# Shaping an antibody interface against a cyanobacterial PIN domain

How can an antibody cover greasy side chains while also satisfying the charges and backbone groups beside them? Burying a nonpolar surface is generally favorable, but a polar group stripped of water needs a new partner. The target here, a PIN domain-containing protein from Cyanobacteriota, posed this problem with a site that mixed leucines and aromatic rings, lysines and exposed backbone.

Target sequence: MKLLLDTHIWLWYLLGDQRLSSQITTAIADPNTELWLSPISIWETLILAEKRRISLHPDPITWVNLALKTLKTHEAVMNYAIAILNRHISLPHQDPSDRFIVATAIYYGLTLATVDANITSNSAIQTVS

Starting antibody Fv: VH: QVQLQESGPGLVKPSETLSLTCTVSGFDLSRYTIHWVRQAPGKGLEWLGVIDYSGDPYYNTPFTSRLTISVDTSKNQFSLKLSSVTAADTAVYYCARESGLVLDHWGQGTLVTVSS VL: EIVLTQSPDFQSVTPKEKVTITCRASQSVGINLHWYQQKPDQSPKLLIKHASTLQSGIPSRFSGSGSGTDFTLTINSLEAEDAATYYCQQSFAFTLTFGQGTKLEIK

In silico complex, binder last:
């Protein structure tokens, strides 16, 4: 399985957050799962830390660099096609970052790990929750 | 089949450099990290450090001045060098593959004795 | 540094009994706590991942529970082959740490 982690799933897994379902935890821990992460998730993580919505030690940038070193993911490189696709996805009322992550999953043919009901209910998007 | 195999000299004199190799097969090196863990005779497990395919290591703090971990991706080999060894560095040295934050496969280990 | 303290250090046990081993973390690690079994002269073997998920190929008599700072490994109906040293390990911090180990021996 090729699995794109949304920002919260990635953070919850690294932080051991109990909100993470056993299904997602098992999928990420499966060595046969190919993990993917968008650069948008790194940007979003740093914004959350700047706004003090999360606390990352010793500091947010060091934490992100270590997280990327230890949990190996394919970088889902941003491109013009993803940016254009972002505007054509049928996802009303979603934040721009969520729309980029969904567009990324569609562009690369990935299953998206997410708990967002607006995304999981959309049959055009393969999800695990 | 995932395999990890440590190799090295077995005996090292005090103040010299301990040098070990971990040869790996059966998985894509770019998808996993390799950790080094040691165990002194009769003691518990001590984490030394980690390295990924890109060759950027991260060391346990007490070892930062003496430890070098590296990778040769053309040979599927990871290396550990520990300088200025003492009897306290006598241990079984393991390499282990990390997947999803867990060490799911371990080598059989190699004993290194530091003795004059 | 996150310190993991196991209890007991040593336990002499009778086959078929239920055995419980605890691991306490010096700070919360969420569910990023894993358990390993090490038999004499062997390398460690992964038993339980993420507090409670059984590794493939591990007998169902092994189970794990807990979150945050307090974790338990349980062996329901101990087998003679379960005589080993058991370690907990946290991956919440990027500097990995192990508990000091719990040695189980058969009476």
């Amino acid at each position: 399985m090729k699995l794109l982690l949304d920002t919260h799933i990635w953070l919850w897994y690294l932080l051991g957050d109990q909100r993470l379902s056993s299904q997602i935890t098992t999928a990420i821990a499966d060595p046969n799962t190919e993990l993917w992460l968008s650069p948008i998730s790194i940007w979003e993580t740093l914004i959350l830390a700047e706004k003090r919505r999360i606390s990352l030690h010793p500091d947010p940038i060091t934490w992100v660099n270590l997280a990327l070193k230890t949990l190996k993911t394919h970088e889902a490189v941003m491109n013009y096609a993803i940016a254009i696709l972002n505007r054509h996805i049928s996802l009303p009322h979603q934040d721009p970052s969520d729309r980029f992550i969904v567009a990324t999953a569609i562009y690369y043919g990935l299953t998206l790990a997410t708990v967002d009901a607006n995304i999981t209910s959309n049959s055009a998007i393969q999800t695990v929750s | 089949q995932v395999q990890l195999q440590e190799s090295g000299p077995g005996l090292v004199k005090p103040s010299e450099t301990l040098s070990l190799t971990c040869t790996v097969s059966g998985f894509d090196l770019s998808r996993y990290t390799i950790h080094w863990v040691r165990q002194a005779p009769g003691k518990g497990l001590e984490w030394l450090g980690v390295i990924d395919y890109s060759g950027d290591p991260y060391y346990n703090t007490p070892f930062t001045s003496r430890l070098t971990i590296s990778v040769d991706t053309s040979k599927n080999q990871f290396s550990l060098k520990l300088s200025s060894v003492t009897a306290a560095d006598t241990a079984v040295y393991y390499c282990a593959r990390e997947s999803g934050l867990v060490l799911d496969h371990w080598g059989q280990g190699t004993l290194v004795t530091v003795s004059s | 540094e996150i310190v993991l303290t196991q209890s007991p250090d040593f336990q002499s046990v009778t086959p078929k009994e239920k055995v419980t081993i605890t691991c306490r973390a010096s700070q919360s690690v969420g569910i990023n706590l894993h358990w390993y079994q090490q038999k004499p002269d062997q390398s460690p073997k992964l038993l339980i991942k993420h507090a409670s998920t059984l590794q493939s190929g591990i007998p169902s008599r092994f189970s794990g529970s807990g979150s945050g700072t307090d974790f338990t490994l349980t062996i329901n109906s101990l087998e003679a082959e379960d005589a080993a040293t058991y370690y907990c390990q946290q991956s919440f911090a990027f500097t990995l740490t192990f508990g000091q180990g719990t040695k189980l021996e058969i009476k």

All structures and binding outcomes described here were computed, and none is an experimental measurement. The prefixes H: and L: mark the antibody's heavy and light chains, and target residues carry no prefix. Numbering is sequential along each chain.

## 1. H:Arg31→Gln and L:His50→Asp

In the starting design, H:Arg31 in CDR-H1 lay against His74 and hydrogen-bonded to it. L:His50 in CDR-L2 formed a hydrogen bond with Tyr13 and touched both that residue and Thr25.

With glutamine and aspartate in their places, the variant ranked lower than the start. It could not be placed reliably on the target, so its contacts were unknown. The shorter side chains may have covered less surface, though either edit could have caused the decline.

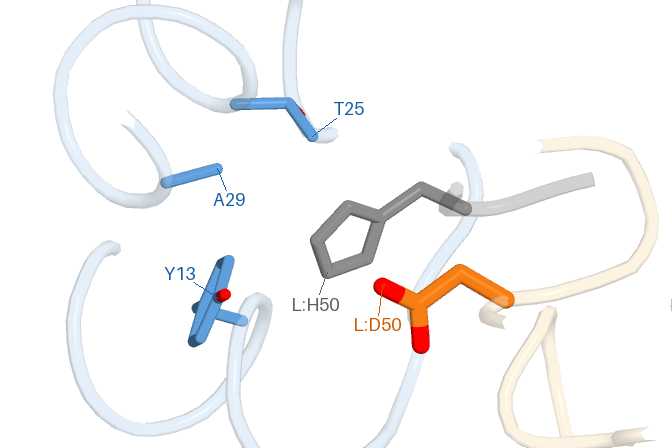
L:His50→Asp near Tyr13, Thr25 and Ala29, with the old side chain in gray, the new one in orange and target residues in blue. Only one of the repeated predictions is pictured each time, with dashes for its possible hydrogen bonds; the text counts only contacts that most of the models share.

## 2. H:Pro57→Glu

This edit put glutamate in place of a CDR-H2 proline whose backbone hydrogen-bonded to Lys69.

Predicted affinity decreased, and no dependable model of the complex emerged. An acid near a lysine looks attractive, but H:Asp56 already formed a salt bridge with Lys69. Proline restricts backbone motion, so its removal may have loosened the loop for little electrostatic return.

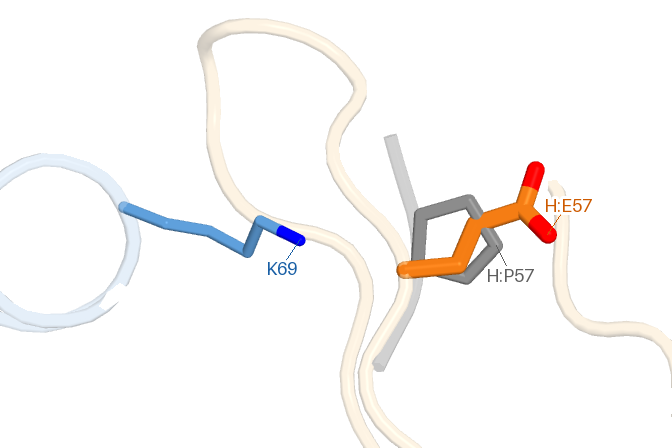
H:Pro57→Glu beside Lys69, with the variant overlaid on the earlier design's pose.

## 3. H:Gly100→Tyr

H:Gly100 in CDR-H3 hydrogen-bonded to Tyr13 through its backbone. The edit gave this position a large aromatic side chain.

The change was computed to be unfavorable, and the binding geometry was left uncertain. A broad, rigid ring may have been hard to fit among the nearby target residues without disturbing the backbone hydrogen bond.

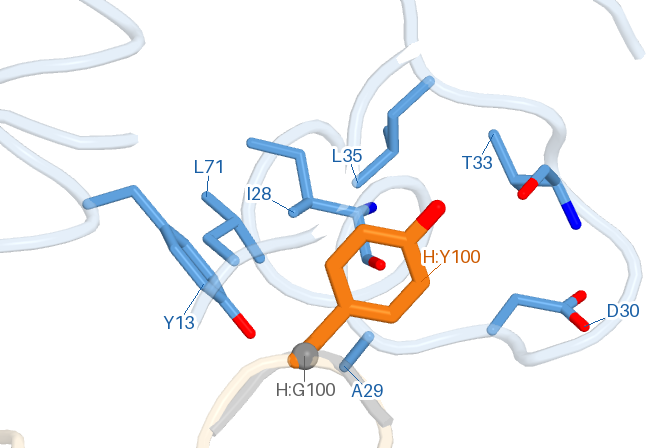
H:Gly100→Tyr superimposed on the earlier pose, among target residues including Tyr13, Ile28, Leu35 and Leu71.

## 4. H:Arg31→Leu and L:Asn32→Leu

Leucine replaced both H:Arg31, the partner of His74, and L:Asn32 in CDR-L1. The asparagine had rested against Gly16 and hydrogen-bonded to the backbone of Tyr13 and Leu14.

This variant ranked lower than the start and gave no trustworthy bound structure. A leucine side chain cannot form hydrogen bonds, so it may have left polar target groups without partners at either position. The two effects could not be separated.

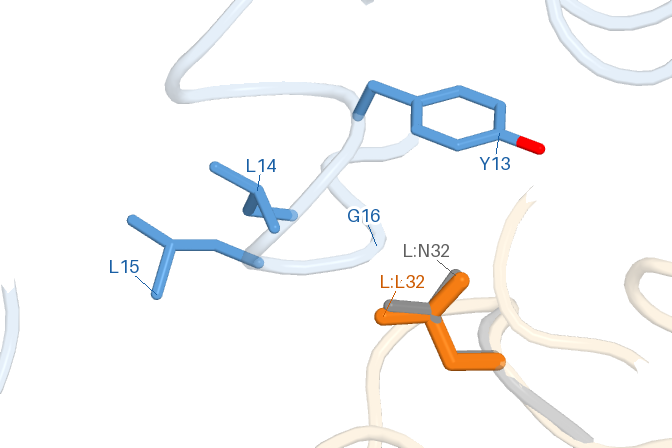
L:Asn32→Leu on the earlier pose, beside Tyr13, Leu14, Leu15 and Gly16.

## 5. H:Gly100→Gln and L:Gly30→Thr

Two glycines received polar side chains. H:Gly100 had its backbone bond to Tyr13, while L:Gly30 in CDR-L1 only grazed Leu15 and Gly16.

Together the edits decreased predicted affinity, and the new contacts could not be assigned. Glutamine may have matched its surroundings poorly, or the branched threonine may have strained CDR-L1. Neither edit was tested alone.

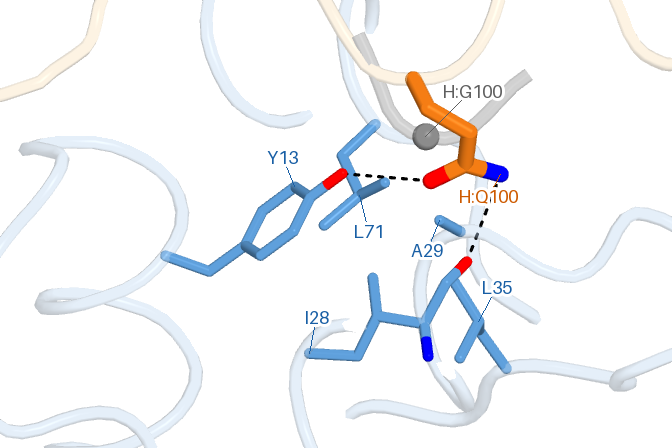
H:Gly100→Gln with Tyr13, Ile28, Ala29, Leu35 and Leu71.

## 6. L:His50→Trp

Here L:His50, which bonded to Tyr13 and sat against Thr25, was exchanged for a larger ring system.

Tryptophan was computed to be unfavorable. The model did not settle on a convincing complex, but a plausible reading is that histidine's compact ring placed a polar nitrogen where Tyr13 could use it. Neither tryptophan nor the aspartate of variant 1 would reproduce that shape.

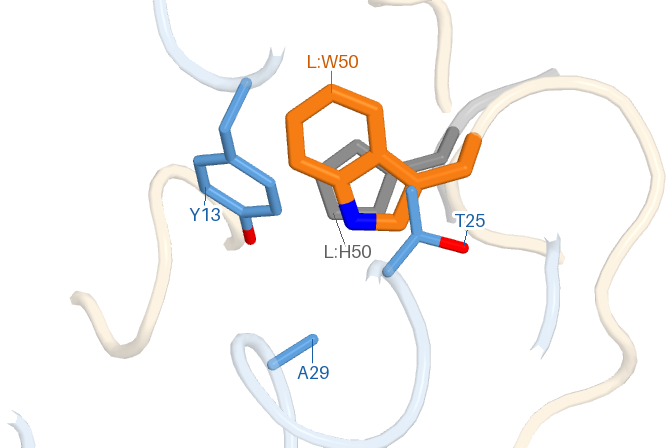
L:His50→Trp next to Tyr13, Thr25 and Ala29.

## 7. H:Leu101→Phe

H:Leu101 in CDR-H3 nestled against Tyr13 and Leu14. Phenylalanine kept the position hydrophobic while changing its size and shape.

The variant ranked lower, leaving the start as the running best. Its placement on the target was unclear. A flat ring may have fitted poorly where a branched aliphatic chain had sat, since hydrophobic contacts also depend on matching shapes.

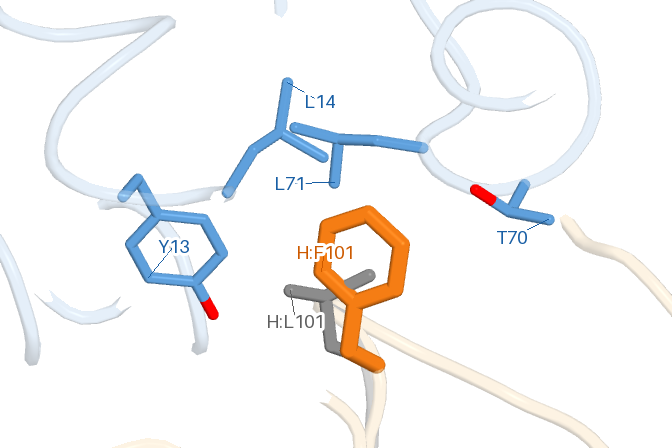
H:Leu101→Phe overlaid on the earlier pose, with Tyr13, Leu14, Thr70 and Leu71.

## 8. L:Phe92→Arg

In CDR-L3, L:Phe92 leaned on Leu15. The edit replaced its ring with a long, positively charged side chain.

Predicted affinity increased greatly, and this variant became the running best. L:Arg92 kept the contact with Leu15 and added a hydrogen bond to its backbone. Elsewhere, H:Tyr32 stopped packing against Pro31. The gain probably reflected arginine's dual character: its methylene groups can lie along a nonpolar residue while its tip donates a hydrogen bond to a carbonyl.

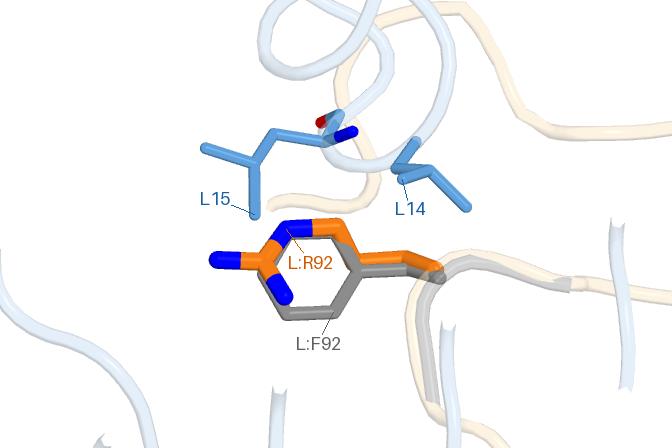
L:Phe92→Arg beside Leu14 and Leu15.

## 9. H:Tyr53→Gln and L:Ala93→Ser

These edits were added to the design carrying L:Arg92. H:Tyr53 in CDR-H2 had only brushed Lys72, and L:Ala93 in CDR-L3 had no persistent target contact.

The pair was computed to be favorable, and both edits were carried forward. Neither new residue touched the target consistently, so direct contacts did not explain the gain. Nearby, however, H:Asp52 gained a salt bridge with Lys69, H:Thr33 met the same lysine, and L:Phe94 reached Leu14. The loops may have settled differently, although neither edit could be credited individually.

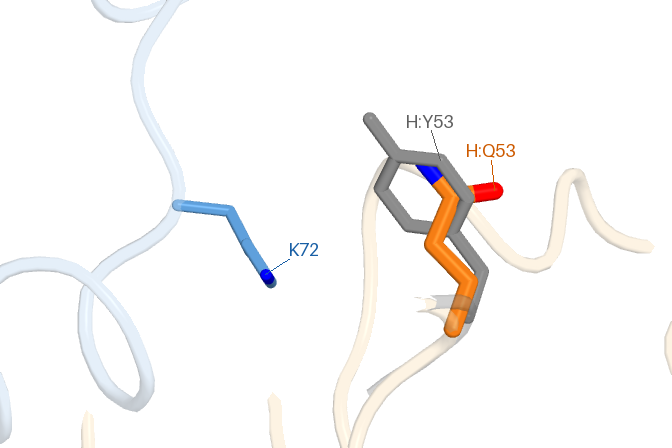
H:Tyr53→Gln near Lys72.

## 10. H:Arg31→Lys and L:Phe94→Asp

In the running best, H:Arg31 touched His74 and hydrogen-bonded to the backbone of Thr73. L:Phe94 in CDR-L3 sat in a largely nonpolar patch formed by Leu14, Trp63, Leu66, Ala67 and Thr70.

With lysine and aspartate substituted, predicted affinity decreased sharply, and no reliable binding arrangement was found. Placing a carboxylate against that patch seemed the likelier cause. Lysine could also have contributed, because it keeps arginine's charge but lacks its flat hydrogen-bonding group.

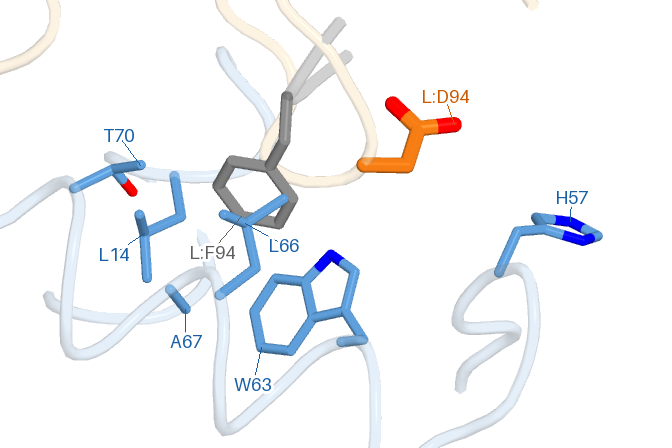
L:Phe94→Asp among target residues including Leu14, Trp63, Leu66, Ala67 and Thr70.

## 11. L:Arg92→Met and L:Phe94→Trp

Methionine replaced the arginine that engaged Leu15 and its backbone, while tryptophan replaced the phenylalanine on the patch around Trp63.

The variant ranked far lower than the running best, with a structure too uncertain to interpret. Methionine could not have supplied arginine's side-chain hydrogen bond, and tryptophan may have been too bulky for the patch. Either or both could account for the loss.

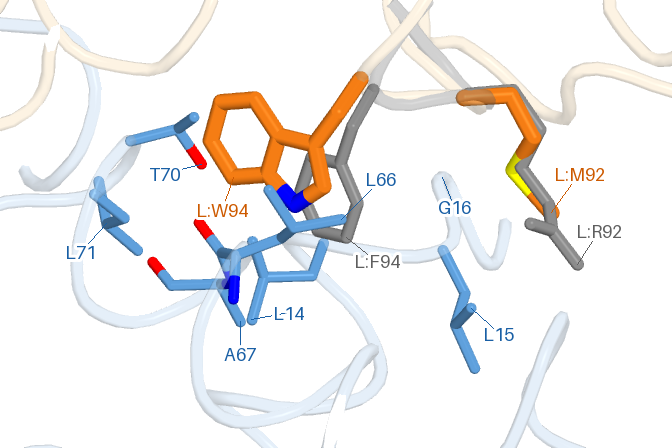
L:Arg92→Met and L:Phe94→Trp superimposed on the earlier pose, near Leu14, Leu15, Leu66 and Thr70.

## 12. H:Tyr58→Met

H:Tyr58 in CDR-H2 rested on Leu66. This edit traded its ring for a flexible nonpolar chain.

The exchange was computed to be unfavorable. H:Met58 made only glancing contact with Leu66 and Thr70. Lys69 also lost its contact with H:Thr33, its salt bridge with H:Asp52 and its hydrogen bond to the H:Asp56 backbone.

New contacts appeared, from H:Tyr32 and H:Ser99 to Pro31 and from H:Leu101 to Thr70, but apparently did not compensate. The tyrosine may have both covered Leu66 and helped to position CDR-H2 around Lys69.

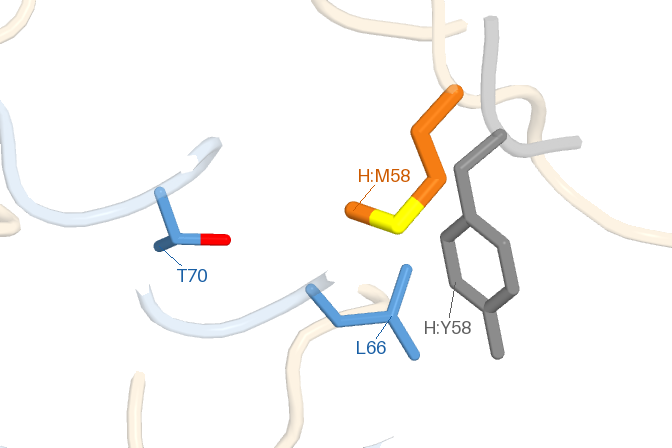
H:Tyr58→Met beside Leu66 and Thr70.

## 13. L:Phe94→Asp

This variant changed only L:Phe94, removing the ring that touched Leu14, Trp63, Leu66, Ala67 and Thr70.

Predicted affinity decreased steeply, and the complex again could not be modelled with confidence. Aspartate was therefore sufficient for a large loss without the heavy-chain edit of variant 10. It probably gave up hydrophobic packing while introducing a charge that was costly to remove from water.

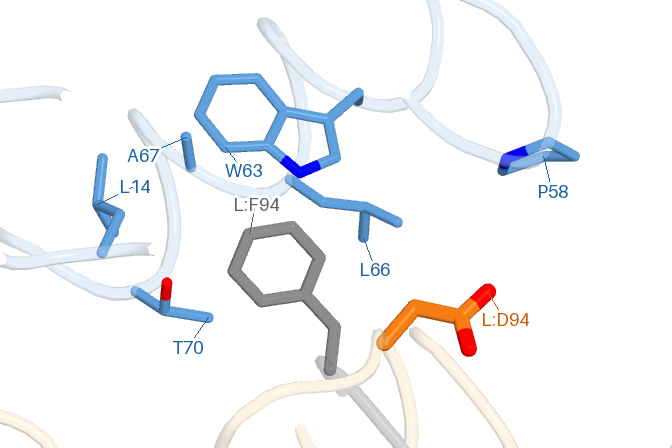
L:Phe94→Asp on the earlier pose, with target residues including Leu14, Trp63, Leu66 and Thr70.

## 14. H:Gly100→Lys

Lysine was introduced at H:Gly100 in the running best, still variant 9. The glycine's contact had been its backbone hydrogen bond to Tyr13.

The variant ranked higher, and the edit was kept. H:Lys100 preserved that bond and packed against Tyr13, Ile28, Ala29, Leu35 and Leu71. It also hydrogen-bonded to the backbone of Ile28, Asp30 and Thr33.

Its slender chain probably threaded past the nonpolar residues to deliver an ammonium group to a cluster of carbonyls. Tyrosine is wider and stiffer, and glutamine is shorter and uncharged, which may explain their different outcomes. Both were tried on the starting design, however, and glutamine came with a second edit.

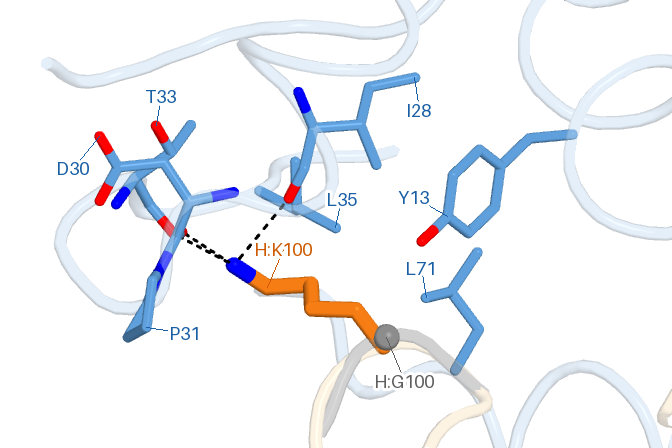
H:Gly100→Lys among target residues including Tyr13, Ile28, Asp30, Thr33, Leu35 and Leu71.

## The resulting design

Variant 14 was the overall best and ranked far higher than the start. It carried L:Phe92→Arg, H:Tyr53→Gln, L:Ala93→Ser and H:Gly100→Lys, and its interface was predicted with confidence.

Final sequence: VH: QVQLQESGPGLVKPSETLSLTCTVSGFDLSRYTIHWVRQAPGKGLEWLGVIDQSGDPYYNTPFTSRLTISVDTSKNQFSLKLSSVTAADTAVYYCARESKLVLDHWGQGTLVTVSS VL: EIVLTQSPDFQSVTPKEKVTITCRASQSVGINLHWYQQKPDQSPKLLIKHASTLQSGIPSRFSGSGSGTDFTLTINSLEAEDAATYYCQQSRSFTLTFGQGTKLEIK

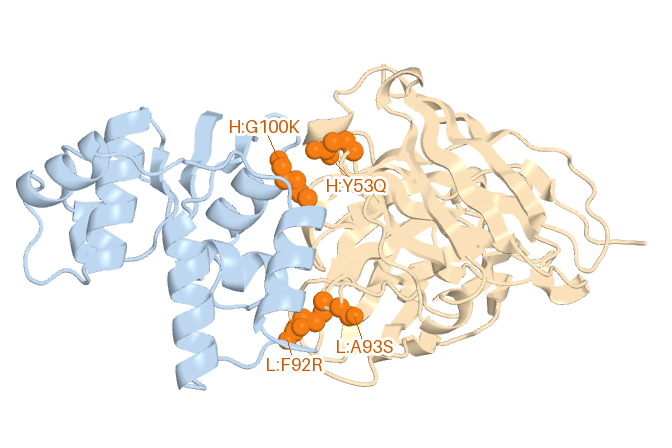
The whole final complex, with the target in pale blue, the antibody in pale orange and side chains that differ from the start as orange spheres.

## What this target wants from a binder

The predictions favored long side chains that combine nonpolar packing with hydrogen bonds to the target's backbone: L:Arg92 at Leu15, and H:Lys100 reaching Ile28, Asp30 and Thr33. They also favored keeping specific hydrophobic shapes, namely L:Phe94 on the Trp63 patch, H:Tyr58 on Leu66, and H:Leu101 against Tyr13 and Leu14.

Around these, the best model retained polar partners: L:His50 for Tyr13, L:Asn32 for the backbone of Tyr13 and Leu14, and H:Arg31 beside Thr73 and His74. The acids H:Asp52 and H:Asp56 paired with the target's lysines, though neither was varied. H:Gln53 and L:Ser93 were favored as a pair, apparently through indirect effects.

The predictions argued most strongly against an acid in place of L:Phe94. They also disfavored larger rings at L:His50 and H:Leu101, tyrosine at heavy-chain position 100, and the more flexible replacements tried for H:Pro57 and H:Tyr58.